# Designing a minibinder for a UPF0149 family protein

The target is a UPF0149 family protein from Litorivicinus lipolyticus, or possibly one domain of it.

Target sequence: MLTIKKLGLKWDDAAASTEEALDFPGLHGYVCANLSSPQPWDDRRVADEAWGEAAPDDMVEVATSLATRLDERLSAGDTPWIPAALEAPTEDYHPLQEWAVGYLERVFADDGAWFEERDESVAQALVPLMVLSGLFEEEEDMAELMADTPNVDRMAKDVPDLVVDLYGIIHLGPDQD

The site spans helices and loops, mixing hydrophobic side chains with many acidic ones. The starting binder has 63 residues and meets it with two helices and nearby loops.

Starting binder: DDDFGGLSKEELIKLFAANSHLSPKTRKELNKERSERYAGIYLFRLPPIRMYLDILRGTYVPP

Backbone model:
Amino acid sequence: MLTIKKLGLKWDDAAASTEEALDFPGLHGYVCANLSSPQPWDDRRVADEAWGEAAPDDMVEVATSLATRLDERLSAGDTPWIPAALEAPTEDYHPLQEWAVGYLERVFADDGAWFEERDESVAQALVPLMVLSGLFEEEEDMAELMADTPNVDRMAKDVPDLVVDLYGIIHLGPDQD
Amino acid sequence: DDDFGGLSKEELIKLFAANSHLSPKTRKELNKERSERYAGIYLFRLPPIRMYLDILRGTYVPP
Repeated sequence: MLTIKKLGLKWDDAAASTEEALDFPGLHGYVCANLSSPQPWDDRRVADEAWGEAAPDDMVEVATSLATRLDERLSAGDTPWIPAALEAPTEDYHPLQEWAVGYLERVFADDGAWFEERDESVAQALVPLMVLSGLFEEEEDMAELMADTPNVDRMAKDVPDLVVDLYGIIHLGPDQD
Repeated sequence: DDDFGGLSKEELIKLFAANSHLSPKTRKELNKERSERYAGIYLFRLPPIRMYLDILRGTYVPP
């Protein structure tokens, strides 16, 4: 099985031929969200969606290998390593922002399934990822949260724990024990 | 599990950032499209966002 280094470089090298694919930090977030989802998609679908179109077979294999590794950690209650500096995104490009975008892309693809039970703990846990993603910066309350850099920095440092918590709440819910 | 290929975690993070295929302009354009697509979801999640604001301000009162 390829190292995490080789998986990430293989993905980004192949993605150089397209402008639609998530970069590797984005893929990593997308896969984390898929594993946590109430209705996880199979690896082909995950790869195709992260690629932006039908993914080459070797990219499906990259996504599958990444998913296997992340599922081993998440199912054991262990925090995953996040391929991004855990700090407030303050530059034009920051991998943690792209990671959060990838995660939320998968969450929002479920037509609200993450929220059908109206579990406030899930919605609360997603707010830091919404902040880190930058996708809601035009909303007044979100802009206020984003402006508090020390607080955003704390949110960034919480990401590995949030991933584990969301996996446990959503994926392993009472009906799956 | 997370075999870093002989690099520190910090070195590998920098490597992935440098090898991203997306230009800053392309990334910004994609994220703007996402923001527009997801604007309606924000309205469904307003109470949890306001809870975080109250905590930040020191005014949170549990329901």

All structures and binding outcomes here are computed, not measured. Each mutant is built on the running best and compared with it, and edited positions always belong to the binder.

## Mutant 1

Problem: What follows from L to H at position 22, in a loop, with R to F at position 34, in the second helix?

Solution: A large predicted loss. Originally, binder L22 touches target E19, while binder R34 lies against target V101 and L135 and forms a salt bridge with E105. The mutant has no reliable placement. Phenylalanine cannot keep that bridge, a plausible cost, but neither edit is tested alone.

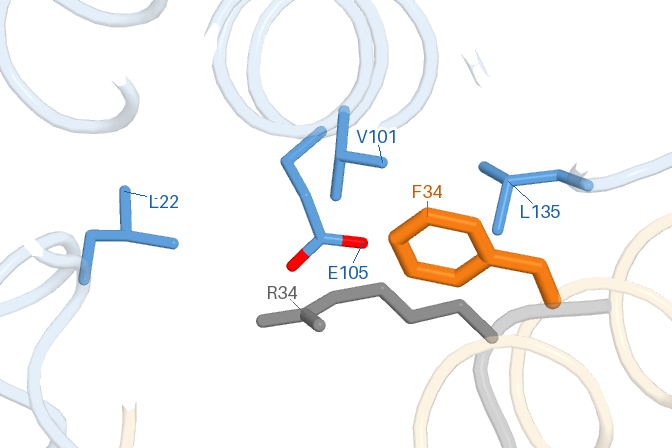
R to F at position 34, overlaid on the earlier pose near target V101, E105 and L135, with the old side chain gray, the new orange and target residues blue. Only one of the repeated predictions is pictured each time, with dashes for its possible hydrogen bonds; the text goes by what most predictions agree on, which may be fewer bonds.

## Mutant 2

Problem: How does R to H at position 37, in the second helix, fare?

Solution: It underperforms in silico. Arginine forms a salt bridge with target E105, whereas histidine makes no lasting contact. Shorter and mostly uncharged, it probably cannot serve this acidic partner.

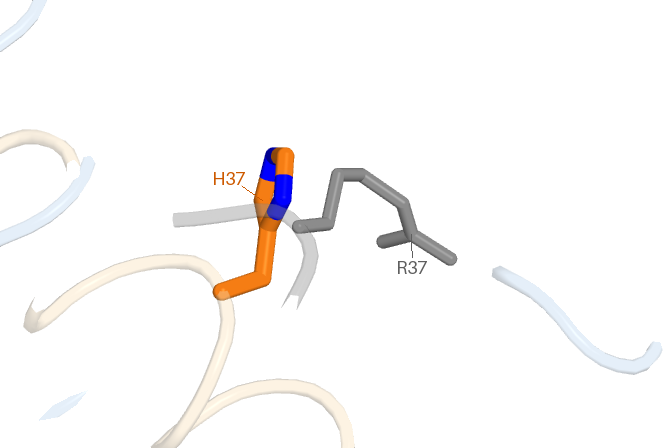
R to H at position 37, with the old binder overlaid on the new pose and no target residue close enough to draw.

## Mutant 3

Problem: What does M to L at position 51, in the second helix, do?

Solution: Predicted binding is essentially unchanged. Methionine rests on target Q124 and leucine lets that contact lapse, suggesting it contributes little. The starting design remains the running best.

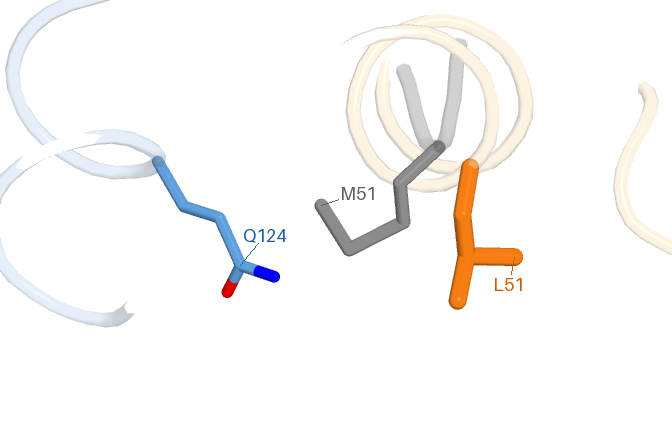
M to L at position 51, beside target Q124.

## Mutant 4

Problem: What happens with R to Y at position 37?

Solution: The result is a predicted loss. Tyrosine finds no stable contact to replace the bridge to target E105, and binder Y38 also loses its hydrogen bond to that glutamate. As with histidine, the missing positive charge is a likely cause.

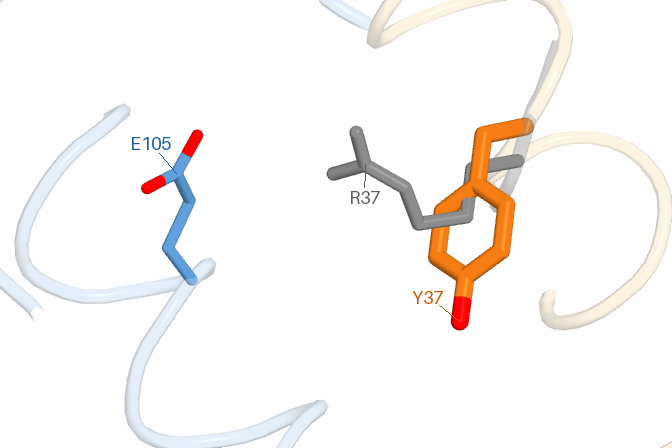
R to Y at position 37, with target E105.

## Mutant 5

Problem: What is the effect of F to Y at position 4, in the N-terminal loop?

Solution: This mutant underperforms in silico. Phenylalanine sits against target W81, but with tyrosine the complex cannot be modelled confidently. The added hydroxyl may suit this hydrophobic spot poorly, though that is uncertain.

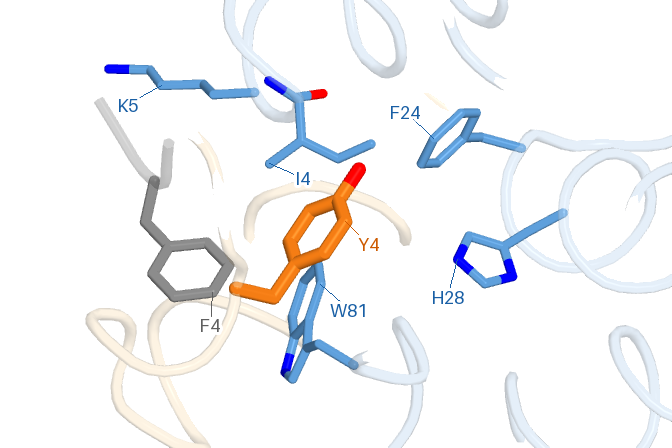
F to Y at position 4, overlaid on the earlier pose near target F24, H28 and W81.

## Mutant 6

Problem: How does P to Y at position 48, within the second helix, compare?

Solution: It brings a predicted gain and joins the running best. Tyrosine keeps proline's contacts with target A123 and Q124 and also reaches E120, while binder R45 gains target M130. The broader ring may help, as may removing a proline, which cannot donate a helical backbone hydrogen bond.

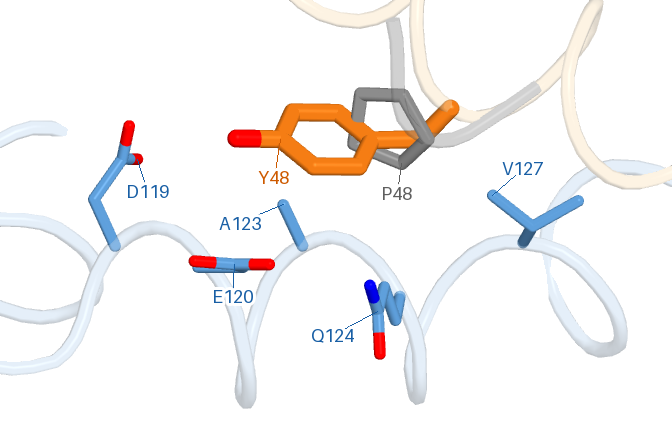
P to Y at position 48, near target E120, A123 and Q124.

## Mutant 7

Problem: What comes of L to K at position 30, in the second helix?

Solution: A predicted loss. Leucine only grazes target E19, whereas lysine hydrogen-bonds to its backbone and forms a salt bridge with target E20. However, binder F16, N19 and S20 lose contacts with target K5, L9 and D23, respectively. The new bridge may come at the expense of the neighbouring fit.

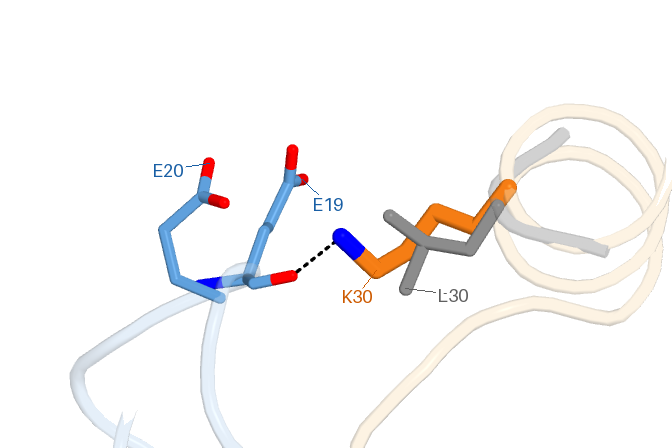
L to K at position 30, with target E19 and E20.

## Mutant 8

Problem: How do R to A at position 27 and L to E at position 56, both in the second helix, fare together?

Solution: The pair outperforms in silico, and both edits are kept. Alanine gives up arginine's packing on target Y93 and salt bridge to E98, but binder L22 now touches both, perhaps using the vacated room. At 56, leucine's packing on target D148 and N151 gives way to a hydrogen bond with N151 and a potentially repulsive approach to D148. Neither edit can be credited separately.

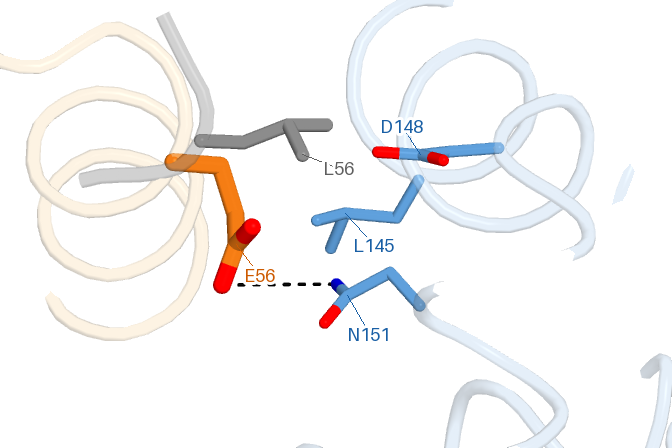
L to E at position 56, near target L145, D148 and N151.

## Mutant 9

Problem: What about D to A at position 3, in the N-terminal loop, with L to I at position 46, in the second helix?

Solution: Together they give a predicted loss. Alanine retains a backbone hydrogen bond to target I4 but loses aspartate's backbone bond to K5 and salt bridge to R69. Isoleucine drops leucine's faint contact with target D141. The weakened terminal attachment seems the likelier cause, although it is not isolated.

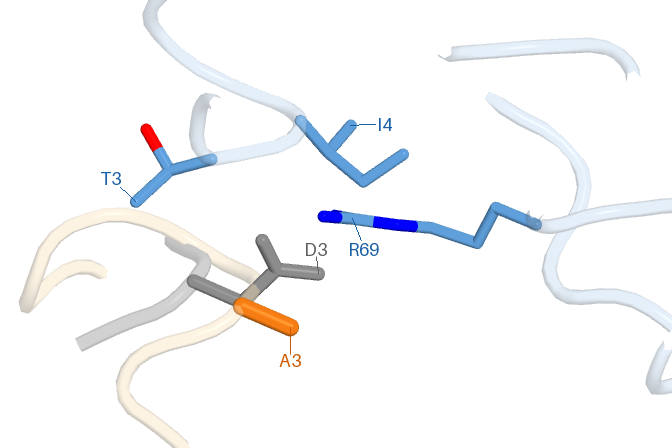
D to A at position 3, near target T3, I4 and R69.

## Mutant 10

Problem: What does R to Y at position 37 do on the current running best?

Solution: Here the predicted loss is large. Arginine's bridge to target E105 is removed, and no dependable binding pose emerges. The edits kept so far apparently do not make this charge dispensable.

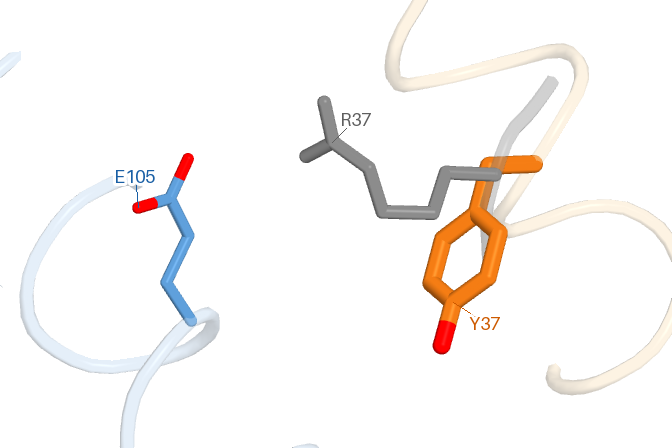
R to Y at position 37, beside target E105.

## Mutant 11

Problem: What results from A to K at position 27 with R to M at position 45, both in the second helix?

Solution: The combination underperforms in silico. Lysine turns alanine's glancing contact with target E98 into a salt bridge, and methionine adds target A123 and M130 to arginine's contact with F115. Yet binder L12, I13 and F16 all lose target W81, a change in the first helix that may outweigh the local additions.

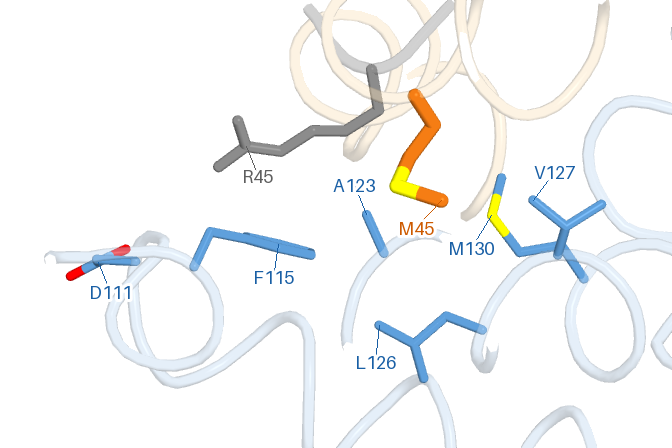
R to M at position 45, near target F115, A123 and M130.

## Mutant 12

Problem: How do R to H at position 34 and Y to K at position 38, a helical turn apart, perform?

Solution: They produce a large predicted loss. In the running best, both residues bond to target E105, and the tyrosine also lies against target F108 and F136. The mutant cannot be placed with confidence. Losing both polar bonding and hydrophobic packing could explain this, but each edit's share is unknown.

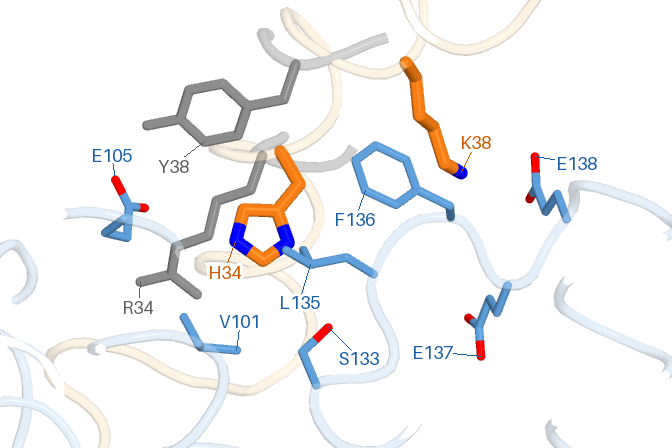
R to H at position 34 and Y to K at position 38, overlaid on the earlier pose near target V101, E105, L135 and F136.

## Mutant 13

Problem: What does R to M at position 45 do alone?

Solution: It yields a predicted gain and is carried forward. Methionine again extends arginine's contact with target F115 to A123 and M130, and binder F44 now meets F115 too. A flexible, uncharged chain seems to suit this hydrophobic patch. Mutant 11 differs only by binder K27, which points to that lysine as its liability.

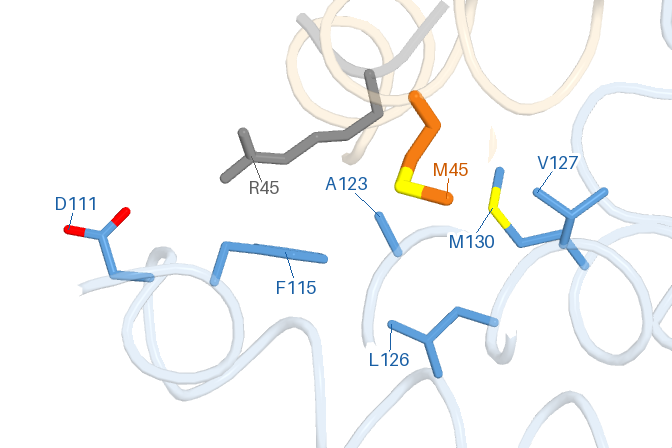
R to M at position 45, among target F115, A123, L126 and M130.

## Mutant 14

Problem: What is the effect of Y to R at position 52, late in the second helix?

Solution: The prediction holds about level, and tyrosine stays. Arginine keeps contact with target V127 and M155 but loses P128, L145 and the hydrogen bond to Q124's backbone. Its long aliphatic stem may partly stand in for the ring.

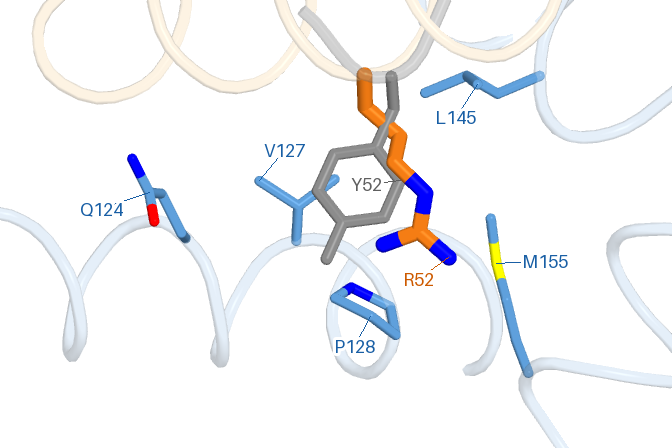
Y to R at position 52, near target V127, P128, L145 and M155.

## Mutant 15

Problem: What happens with Y to P at position 48, restoring the starting residue?

Solution: It is roughly a tie in silico, so Y48 remains in the binder. Proline loses target E120, keeps A123 and adds Q124 and V127. The earlier advantage of tyrosine therefore appears to depend on the surrounding design, rather than on any general need for a ring or for removing proline.

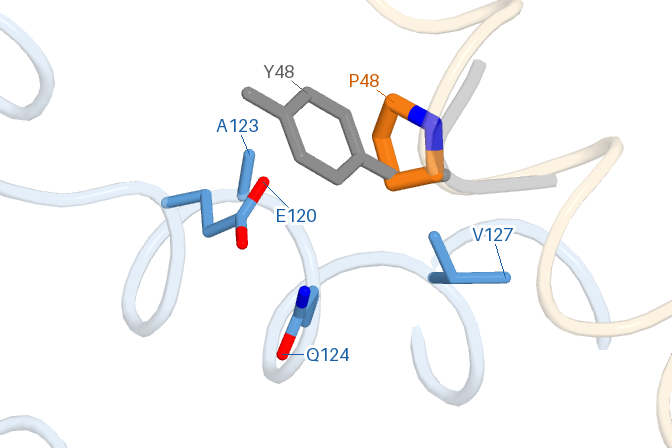
Y to P at position 48, near target E120, A123, Q124 and V127.

## Mutant 16

Problem: How do Y to F at position 48 and R to P at position 57, near the second helix's end, compare?

Solution: They make little predicted difference and are not kept. Phenylalanine touches target E120 and A123 just as tyrosine does. Proline gives up the salt bridge to target E144, but new hydrogen bonds from the backbone of binder G58 and T59 to target N151 may compensate.

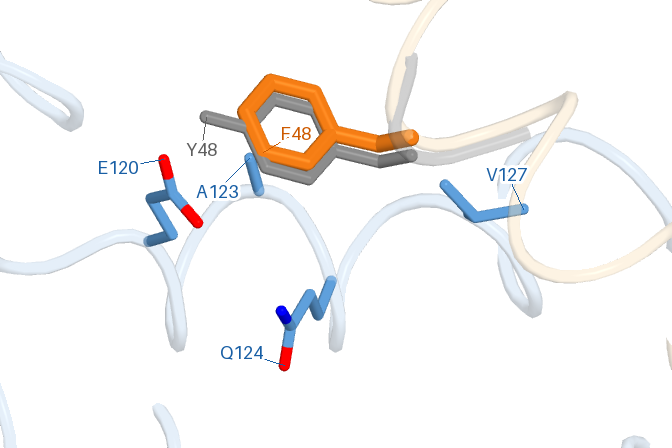
Y to F at position 48, near target E120 and A123.

## Mutant 17

Problem: What follows from Y to R at position 38 with Y to D at position 52?

Solution: The mutant underperforms in silico by a wide margin. Arginine at 38 touches target L135 and F136 but loses tyrosine's packing on F108 and hydrogen bond to E105. Aspartate at 52 keeps only target V127 and L145, placing a short, charged group against hydrophobic residues. Either edit could be responsible.

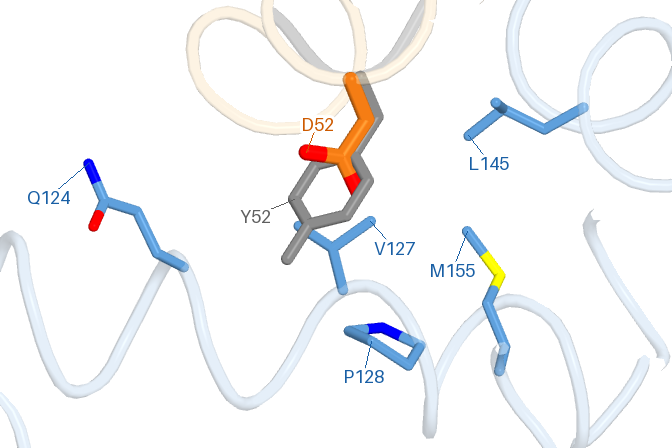
Y to D at position 52, near target V127, P128, L145 and M155.

## What this target wants

The best design overall is mutant 13, which carries A27, M45, Y48 and E56. It has a confidently modelled interface and a large predicted gain over the start.

Final binder: DDDFGGLSKEELIKLFAANSHLSPKTAKELNKERSERYAGIYLFMLPYIRMYLDIERGTYVPP

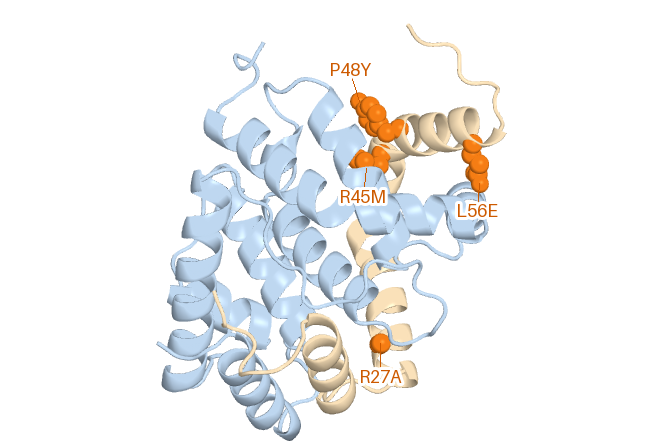
The final complex, with the target pale blue, the binder pale orange and side chains that differ from the start as orange spheres.

The predictions favor hydrophobic binder residues F4, L12, I13 and F16 around target W81, with binder D3 pairing with target R69. Along the second helix, they favor binder R34, R37 and Y38 around target E105, with the tyrosine also covering target F108 and F136. The evidence is clearest for arginine at 37, since 34 and 38 change only in pairs. Methionine at binder position 45 suits the hydrophobic patch at target F115 and M130.

Binder A27 and E56 are favored as a pair. Positions 48 and 51 tolerate the alternatives tried, and 52 accepts tyrosine or arginine, both large enough to reach target M155.

The predictions argue against tyrosine at binder position 4, histidine or tyrosine at 37, and lysine at 27 or 30. Both lysines form salt bridges yet accompany lost contacts in the first helix, so an added charge pair should be judged by what happens across the whole interface.